# Antibody Fv mutations against a TFIIS N-terminal domain-containing protein

The target was a TFIIS N-terminal domain-containing protein from Oryzeae.

Target sequence: MVFQVPHQHWKRFLRAFTSVNEAIEAANPAISRAEFRNTSLKILEMLINENDAARAQELCVVLDDIMIQSLRTLEMVTVKPEMLASTDLVQDVGDLGKHESERVRGLATGIVRGWKASVKAELVKAAAAMEKLS

Starting Fv, each chain numbered sequentially: VH: QVQLQHSGGGLEQPGGSLRISCAASGFDDDDYDESWVRQAPGKGLQWVSTISSYLGIAHYADSVRGRFTVSRDTSKNMVYLQMNSLRVEDTALYYCVKGDNVFEFWGQGTLVTVSS VL: DIQMTQSPATLSVSPGETVTLSCRASQSVGYGYAWYRHKAGQAPMILVSGAEPQHSGAPARFSGSGYGTEFTLTITSLQSEDFAVYYCLQDYKRRGTFGQGTKVEVK

A model of the two together, with the target as the first chain:
């Protein structure tokens, strides 16, 4: 077979790179994602063309590290509820909860949990404000 | 070894409702997104809806939003498409599909006909 | 929605020929695309994707190429089962769209 199981674990999650980069830039335009986009694209192109299973696994680990670094940056920025509601970010990051890497899964799951808590807190505040108006 | 088995197609009048379903078997886990894709007579393939595997978030094509509801029962390995306010242009062969990112596994389809 | 435009609409060829089918997206989809073969009376079959230009479940004669807005499917040494309709798909964002199809028919 041309592709092995290690090659396949990023095929399912390619949207996550785009969504995370766009969310970071939207939350803080001073943070450039150009270098991470270019690097992840080059590694992905190498992986797509790689026939050796050991080399392909090494490339997958590099993509894991790029995503881990990106998720840590995403934790540090403030993502507005409007972005969570109007994009696929929650689903794309949430899908990383099925990733083969425990480090990727743990960060992604924690981020989604944090967003859920943040949105819940905002709704409680809004409900309280609305009660004062009536 | 994997199978996607359709049921529930048929004939309806415009404005009517119909539910179609798909049973999955032979999958090692249920990690895949589940989609409906349709083909009207003499036309190409059209994506209809997807329900995500992890969070259960549904997406719809604009032509069916507000009229169709995709859902699933993971304990029974079933996916459903509830079709309300049917229109003649909803006449098509409806495929259930499993796959993340791309549509990898396809059922054989079930025919839905909407006519007066 | 992202529009996918296929060319040609119809291709008349003989068995054993090599053909290239084209697909163009109205905006960049990166590697978020795939190609399918659809024979009448059968379910569509995935052939290749951007991330898997030779899909393990498809015959080796199918190969994909492209990034961004322009994509191709190459079929070497056409077999009898390859006379069918071919579709490209983008699913870059979670609202997938198919091209209108290319019919490959025997000359």
């Amino acid at each position: 077979m041309v592709f092995q199981v290690p090659h396949q674990h990023w095929k399912r999650f390619l949207r996550a790179f785009t969504s995370v980069n766009e969310a970071i830039e939207a939350a803080n335009p001073a943070i450039s994602r150009a270098e991470f986009r270019n690097t992840s694209l080059k590694i992905l192109e190498m992986l797509i063309n790689e026939n050796d299973a050991a080399r392909a696994q090494e490339l997958c680990v590099v993509l894991d590290d790029i995503m881990i670094q990106s998720l840590r940056t995403l934790e540090m920025v403030t993502v507005k509820p409007e972005m969570l509601a109007s994009t696929d970010l929650v689903q794309d990051v949430g899908d990383l909860g099925k990733h083969e890497s425990e480090r990727v899964r743990g960060l992604a799951t924690g981020i989604v949990r944090g967003w859920k808590a943040s949105v819940k807190a905002e709704l409680v505040k809004a409900a309280a404000a609305m009660e004062k108006l009536s | 070894q994997v199978q996607l088995q359709h049921s529930g197609g048929g004939l309806e009048q415009p404005g009517g409702s119909l539910r179609i379903s798909c049973a999955a078997s032979g999958f090692d886990d249920d990690d895949y997104d589940e989609s409906w894709v349709r083909q009207a007579p003499g036309k190409g393939l059209q994506w209809v809806s997807t329900i995500s595997s992890y969070l259960g978030i549904a997406h719809y094509a604009d032509s069916v939003r507000g009229r169709f509801t995709v859902s699933r029962d993971t304990s029974k390995n079933m996916v459903y498409l509830q079709m309300n306010s049917l229109r003649v242009e909803d006449t098509a062969l409806y495929y259930c599909v499993k796959g993340d990112n791309v549509f990898e596994f396809w059922g054989q389809g079930t025919l839905v006909t909407v006519s007066s | 929605d992202i529009q996918m435009t296929q060319s040609p609409a119809t291709l008349s060829v003989s068995p054993g020929e090599t053909v290239t089918l084209s697909c163009r997206a109205s905006q960049s989809v990166g590697y978020g695309y795939a190609w399918y073969r659809h024979k009448a009376g059968q379910a569509p079959m995935i052939l290749v994707s951007g991330a898997e230009p030779q899909h393990s479940g498809a015959p080796a004669r199918f190969s994909g190429s492209g990034y961004g807005t322009e994509f191709t499917l190459t079929i070497t040494s056409l077999q009898s089962e390859d006379f069918a309709v071919y579709y490209c798909l983008q699913d870059y964002k979670r609202r997938g769209t198919f091209g209108q199809g290319t019919k490959v028919e025997v000359k």

All structures and binding effects described here were computed, and none was measured.

## The heavy loops, CDR-L1 and CDR-L3

Trial 1 made heavy Leu55Phe in CDR-H2, where leucine rested against target Val90. Predicted binding was much weaker. Phenylalanine touched target Val90 and Gln91, while light Tyr92 lost its backbone hydrogen bond to target Arg15. The larger ring may have shifted the fit.

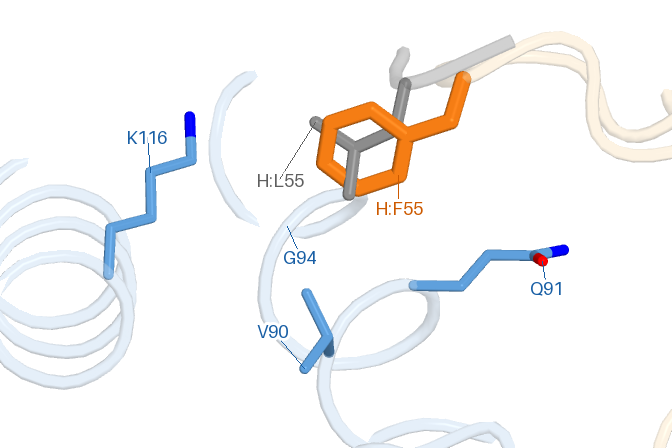
Heavy Leu55Phe near target Val90 and Gln91, with the old side chain gray, the new one orange and target residues blue. The close-ups each come from a single predicted structure, whose polar contacts are dashed; the text counts only contacts that most of the models share.

Trial 2 combined heavy Asn101Asp with light Arg94Leu. The asparagine hydrogen-bonded to the backbone of target Lys11, and the arginine formed salt bridges with target Asp92 and Asp95. The calculation strongly disfavored the pair and could not place the antibody reliably. Removing a positive charge beside two carboxylates was a plausible cause, though neither mutation was tested alone.

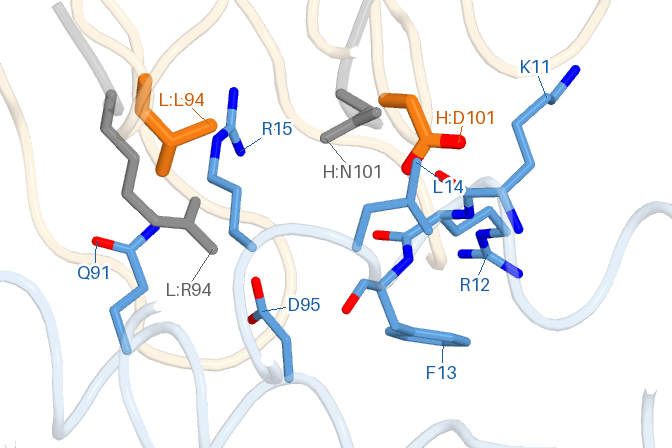
Heavy Asn101Asp and light Arg94Leu, laid onto the earlier pose, near target Lys11, Arg15 and Asp95.

Trial 3 made light Tyr31Gln in CDR-L1, replacing a ring that lay against target Leu41, Leu44 and Ile48. Computed binding went down sharply. Glutamine touched only target Leu14, suggesting that the vacated patch needed a hydrophobic partner.

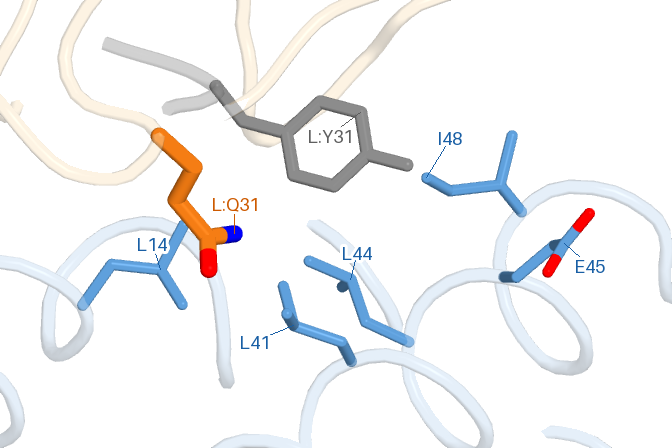
Light Tyr31Gln with target Leu14, Leu41, Leu44 and Ile48.

Trial 4 paired light Lys93Glu and Arg94Asn in CDR-L3. The lysine formed a salt bridge with target Glu22, as the arginine did with target Asp92 and Asp95. The pair was predicted to weaken binding greatly. The antibody adopted a different pose, with light Glu93 meeting target Arg15 and Gln91, and light Asn94 finding no lasting partner. The two positive charges had probably helped anchor the original orientation.

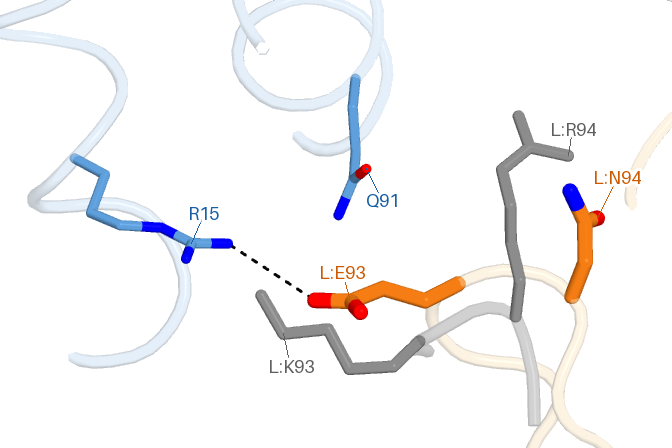
Light Lys93Glu and Arg94Asn near target Arg15 and Gln91, with the old binder laid onto the new pose.

Trial 5 joined heavy Leu55Gly with light Tyr92Phe and Arg94Ser. On the target, the leucine touched Val90, the tyrosine Arg15 and Thr18, and the arginine Asp88, Asp92 and Asp95, among others. Predicted binding was far weaker, and no dependable pose emerged. Every variant lacking light Arg94 fared badly, which suggested that it mattered, although each carried other mutations.

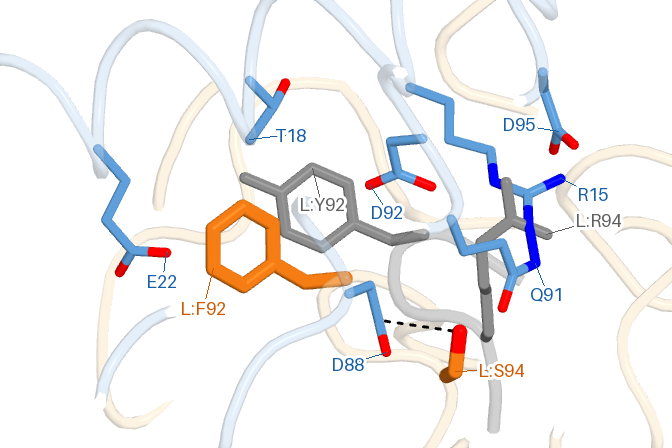
Light Arg94Ser and Tyr92Phe with target Arg15, Thr18, Asp92 and Asp95.

Trial 6 combined heavy Asp31Ser, at a contact with target Arg12 and Lys98, and light Tyr31Asp, at the target's Leu41, Leu44 and Ile48 patch. Computed binding fell steeply, leaving the pose uncertain. Either removing an acid from basic neighbors or placing one against hydrophobic residues could have been responsible.

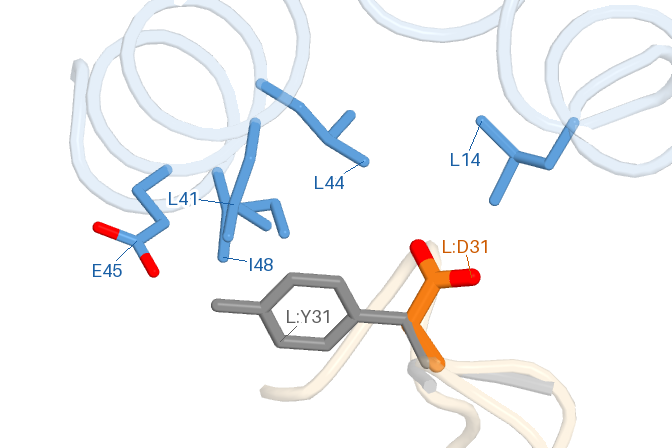
Light Tyr31Asp, laid onto the earlier pose, near target Leu41, Leu44 and Ile48.

Trial 7, still on the starting design, made heavy Ser52Ala with light Tyr31Leu and Tyr92Leu. The serine hydrogen-bonded to target Gln91, light Tyr31 covered the hydrophobic patch, and light Tyr92 met target Arg15 and Thr18. Predicted binding was stronger, and all three mutations entered the running best.

Alanine touched target Gln91 without the hydrogen bond, light Leu31 contacted target Leu44 and Ile48, and light Leu92 kept its predecessor's contacts. Light framework Tyr67 also reached target Glu45. Leucine apparently suited the patch, but the contacts did not clearly explain the gain.

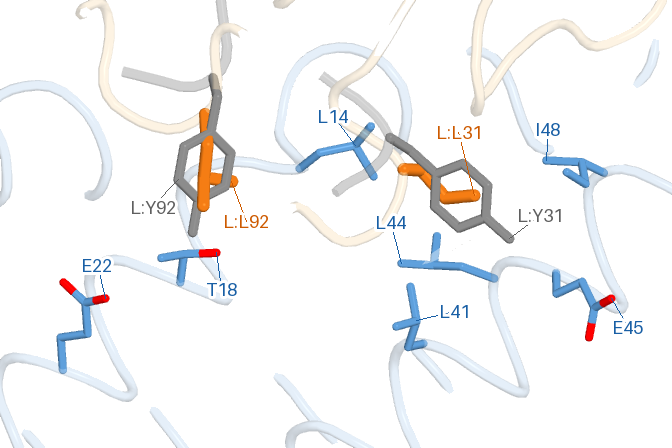
Light Tyr31Leu and Tyr92Leu with target Thr18, Leu44 and Ile48.

## CDR-L1 and CDR-L2

Trial 8 made light Gly32Ile, at a position with no consistent target contact. The calculation favored it, and it was carried forward. Isoleucine settled against target Leu14, although heavy Asn101 lost a packing contact with target Arg15. The branched side chain probably buried nonpolar surface that glycine could not reach.

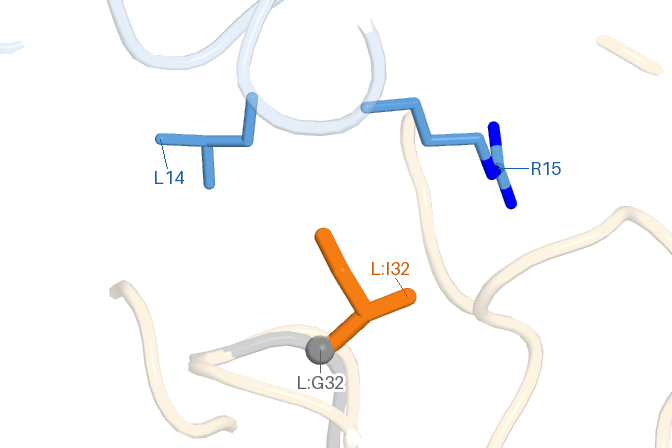
Light Gly32Ile beside target Leu14 and Arg15.

Trial 9 tested light His55Tyr in CDR-L2, where histidine had no regular partner on the target. Computed binding was essentially unchanged, so histidine stayed. Tyrosine found no partner either, which likely explained the indifference.

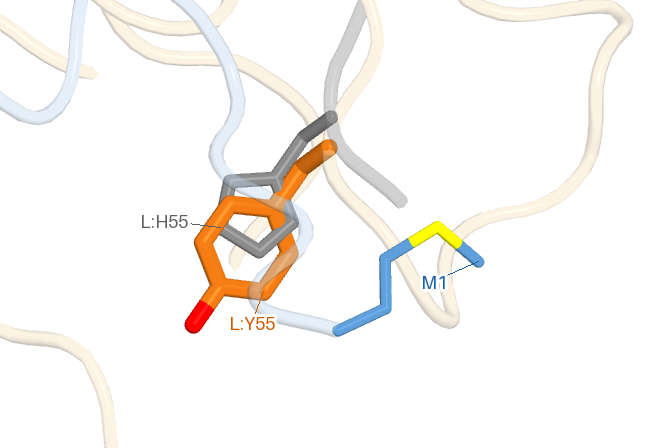
Light His55Tyr with target Met1.

Trial 10 combined light Leu31Gly, Glu52Asp and Ser56Gln. In the running best, the leucine touched target Ile48, the glutamate formed a salt bridge with target Lys11, and the serine grazed target Met1 and Val2. Predicted binding was weaker. Glycine and glutamine made no persistent contacts, and the shorter aspartate only brushed target Lys11. Lost hydrophobic cover and the broken salt bridge may both have contributed.

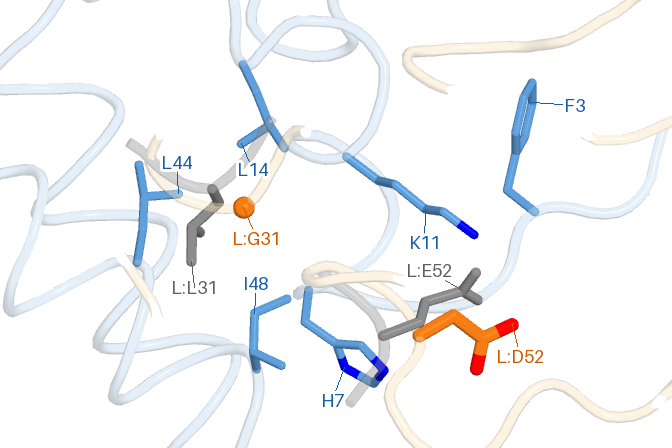
Light Glu52Asp and Leu31Gly with target Lys11, Leu44 and Ile48.

## The heavy loops and light position 31

Trial 11 paired heavy Ala52Thr with light Leu31Phe, whose old side chains touched target Gln91 and Ile48, respectively. Computed binding went up, and both joined the running best. Threonine hydrogen-bonded to target Gln91, while heavy Leu55 lost a backbone hydrogen bond to that residue. Phenylalanine spread across target Leu41, Leu44, Glu45 and Ile48. The restored hydroxyl, the broader nonpolar face or both could have supplied the gain.

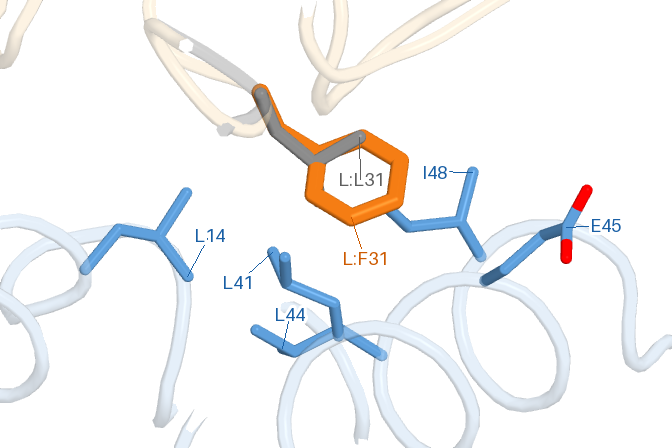
Light Leu31Phe with target Leu41, Leu44, Glu45 and Ile48.

Trial 12 made heavy Asp31Tyr and Leu55Ile. The aspartate by then formed salt bridges with target Arg12 and Lys98, and the leucine lay against target Val90 and Gln91. Predicted binding held about level, and neither was kept. Tyrosine touched target Arg12, isoleucine preserved leucine's contacts, and heavy Ser53 gained a hydrogen bond to target Gln91, perhaps offsetting the lost salt bridges.

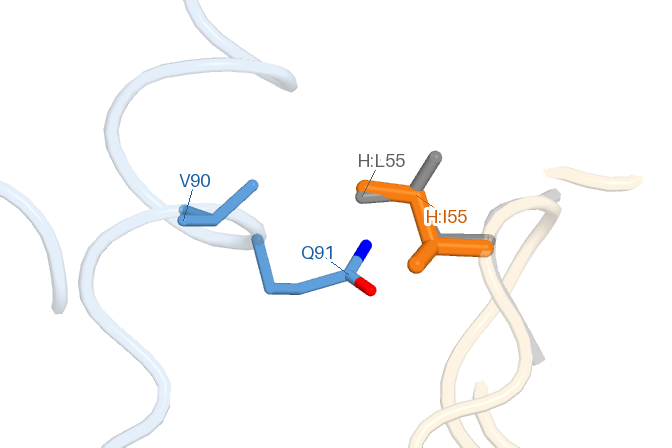
Heavy Leu55Ile beside target Val90 and Gln91.

Trial 13 changed that same salt-bridging aspartate alone, with heavy Asp31Phe. The calculation showed no real preference, so the running best stood. Phenylalanine contacted target Arg12, Phe13, Asp95 and Lys98, while heavy Asp29 took up a salt bridge with target Arg12. Wider packing and a substitute acid apparently compensated for the missing charge.

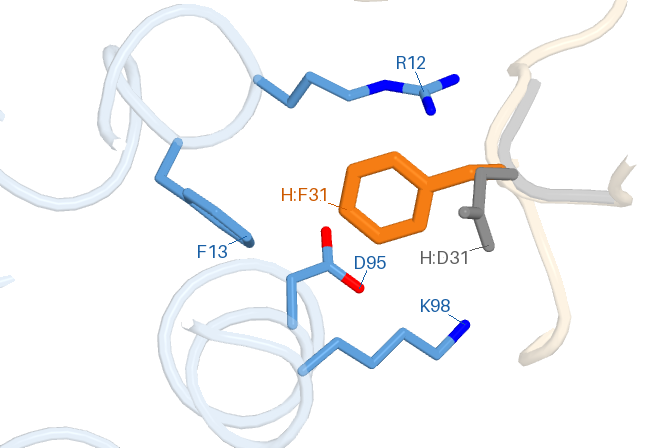
Heavy Asp31Phe with target Arg12, Phe13, Asp95 and Lys98.

Trial 14 made heavy Asp100Tyr in CDR-H3, where aspartate leaned on target Arg12. Computed binding stayed about the same, and aspartate was retained. Tyrosine kept that contact and added a backbone hydrogen bond to target Arg15. The position seemed not to require a charge.

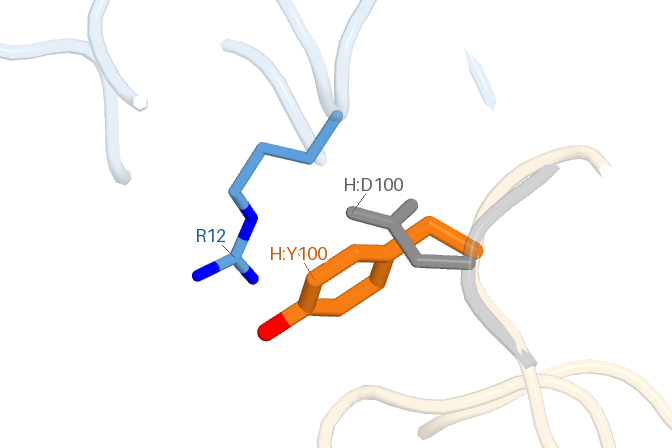
Heavy Asp100Tyr beside target Arg12.

Trial 15 combined heavy Asp100Tyr and Glu104Ser with light Phe31Trp. The aspartate touched target Arg12, the glutamate formed a salt bridge with target Lys11, and the phenylalanine covered the hydrophobic patch. The set was disfavored by the calculation.

Tyrosine hydrogen-bonded to target Arg12, but serine made no lasting contact, and light Glu52 also lost its salt bridge to target Lys11. Tryptophan missed target Leu44. Since heavy Asp100Tyr alone had been neutral, the lost salt bridges or the bulkier ring were likelier causes.

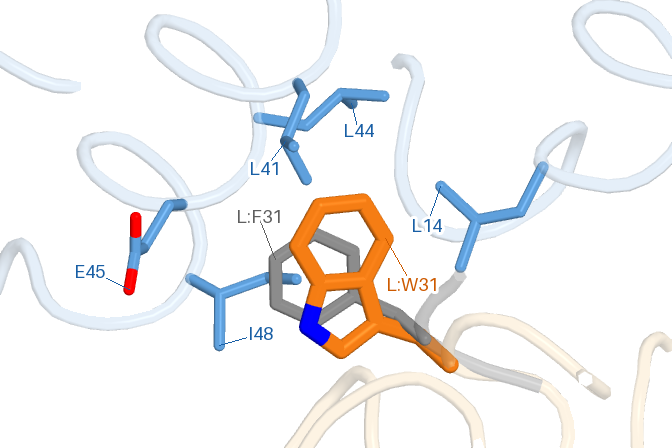
Light Phe31Trp with target Leu41, Leu44, Glu45 and Ile48.

## The whole interface

The best design came from trial 11, with predicted binding much stronger than at the start. Its net mutations were heavy Ser52Thr and light Tyr31Phe, Gly32Ile and Tyr92Leu.

Final sequence: VH: QVQLQHSGGGLEQPGGSLRISCAASGFDDDDYDESWVRQAPGKGLQWVSTITSYLGIAHYADSVRGRFTVSRDTSKNMVYLQMNSLRVEDTALYYCVKGDNVFEFWGQGTLVTVSS VL: DIQMTQSPATLSVSPGETVTLSCRASQSVGFIYAWYRHKAGQAPMILVSGAEPQHSGAPARFSGSGYGTEFTLTITSLQSEDFAVYYCLQDLKRRGTFGQGTKVEVK

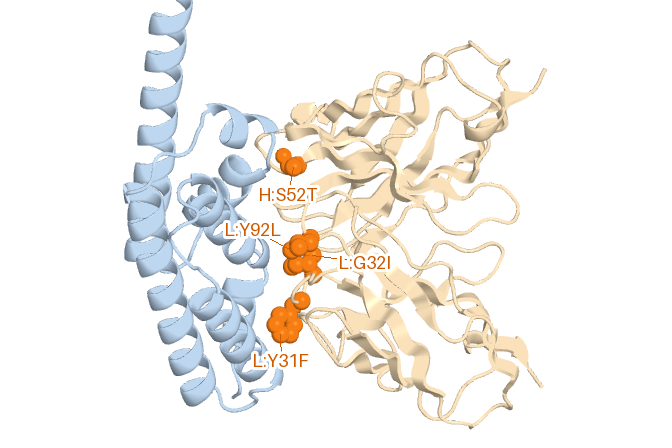
The final complex, with the target pale blue, the binder pale orange and side chains differing from the start as orange spheres.

The predictions favored hydrophobic side chains in CDR-L1: phenylalanine at light 31 over target Leu41, Leu44 and Ile48, and isoleucine at light 32 against target Leu14, the only gain isolated by a single mutation. Heavy Thr52 at target Gln91 and light Leu92 at target Thr18 belonged to favored combinations.

They also favored keeping complementary charges: light Arg94 at the target's Asp88 and Asp92, light Lys93 at target Glu22, and light Glu52 with heavy Glu104 at target Lys11. Heavy Asp33 and light Asp91 paired with target Arg15 but were never varied. Heavy 31 and 100 tolerated aromatic rings without benefit. The calculation argued against glutamine at light 31 and phenylalanine at heavy 55, and against combinations that put aspartate, glycine or tryptophan at light 31, removed light Arg94 or broke the salt bridges to target Lys11.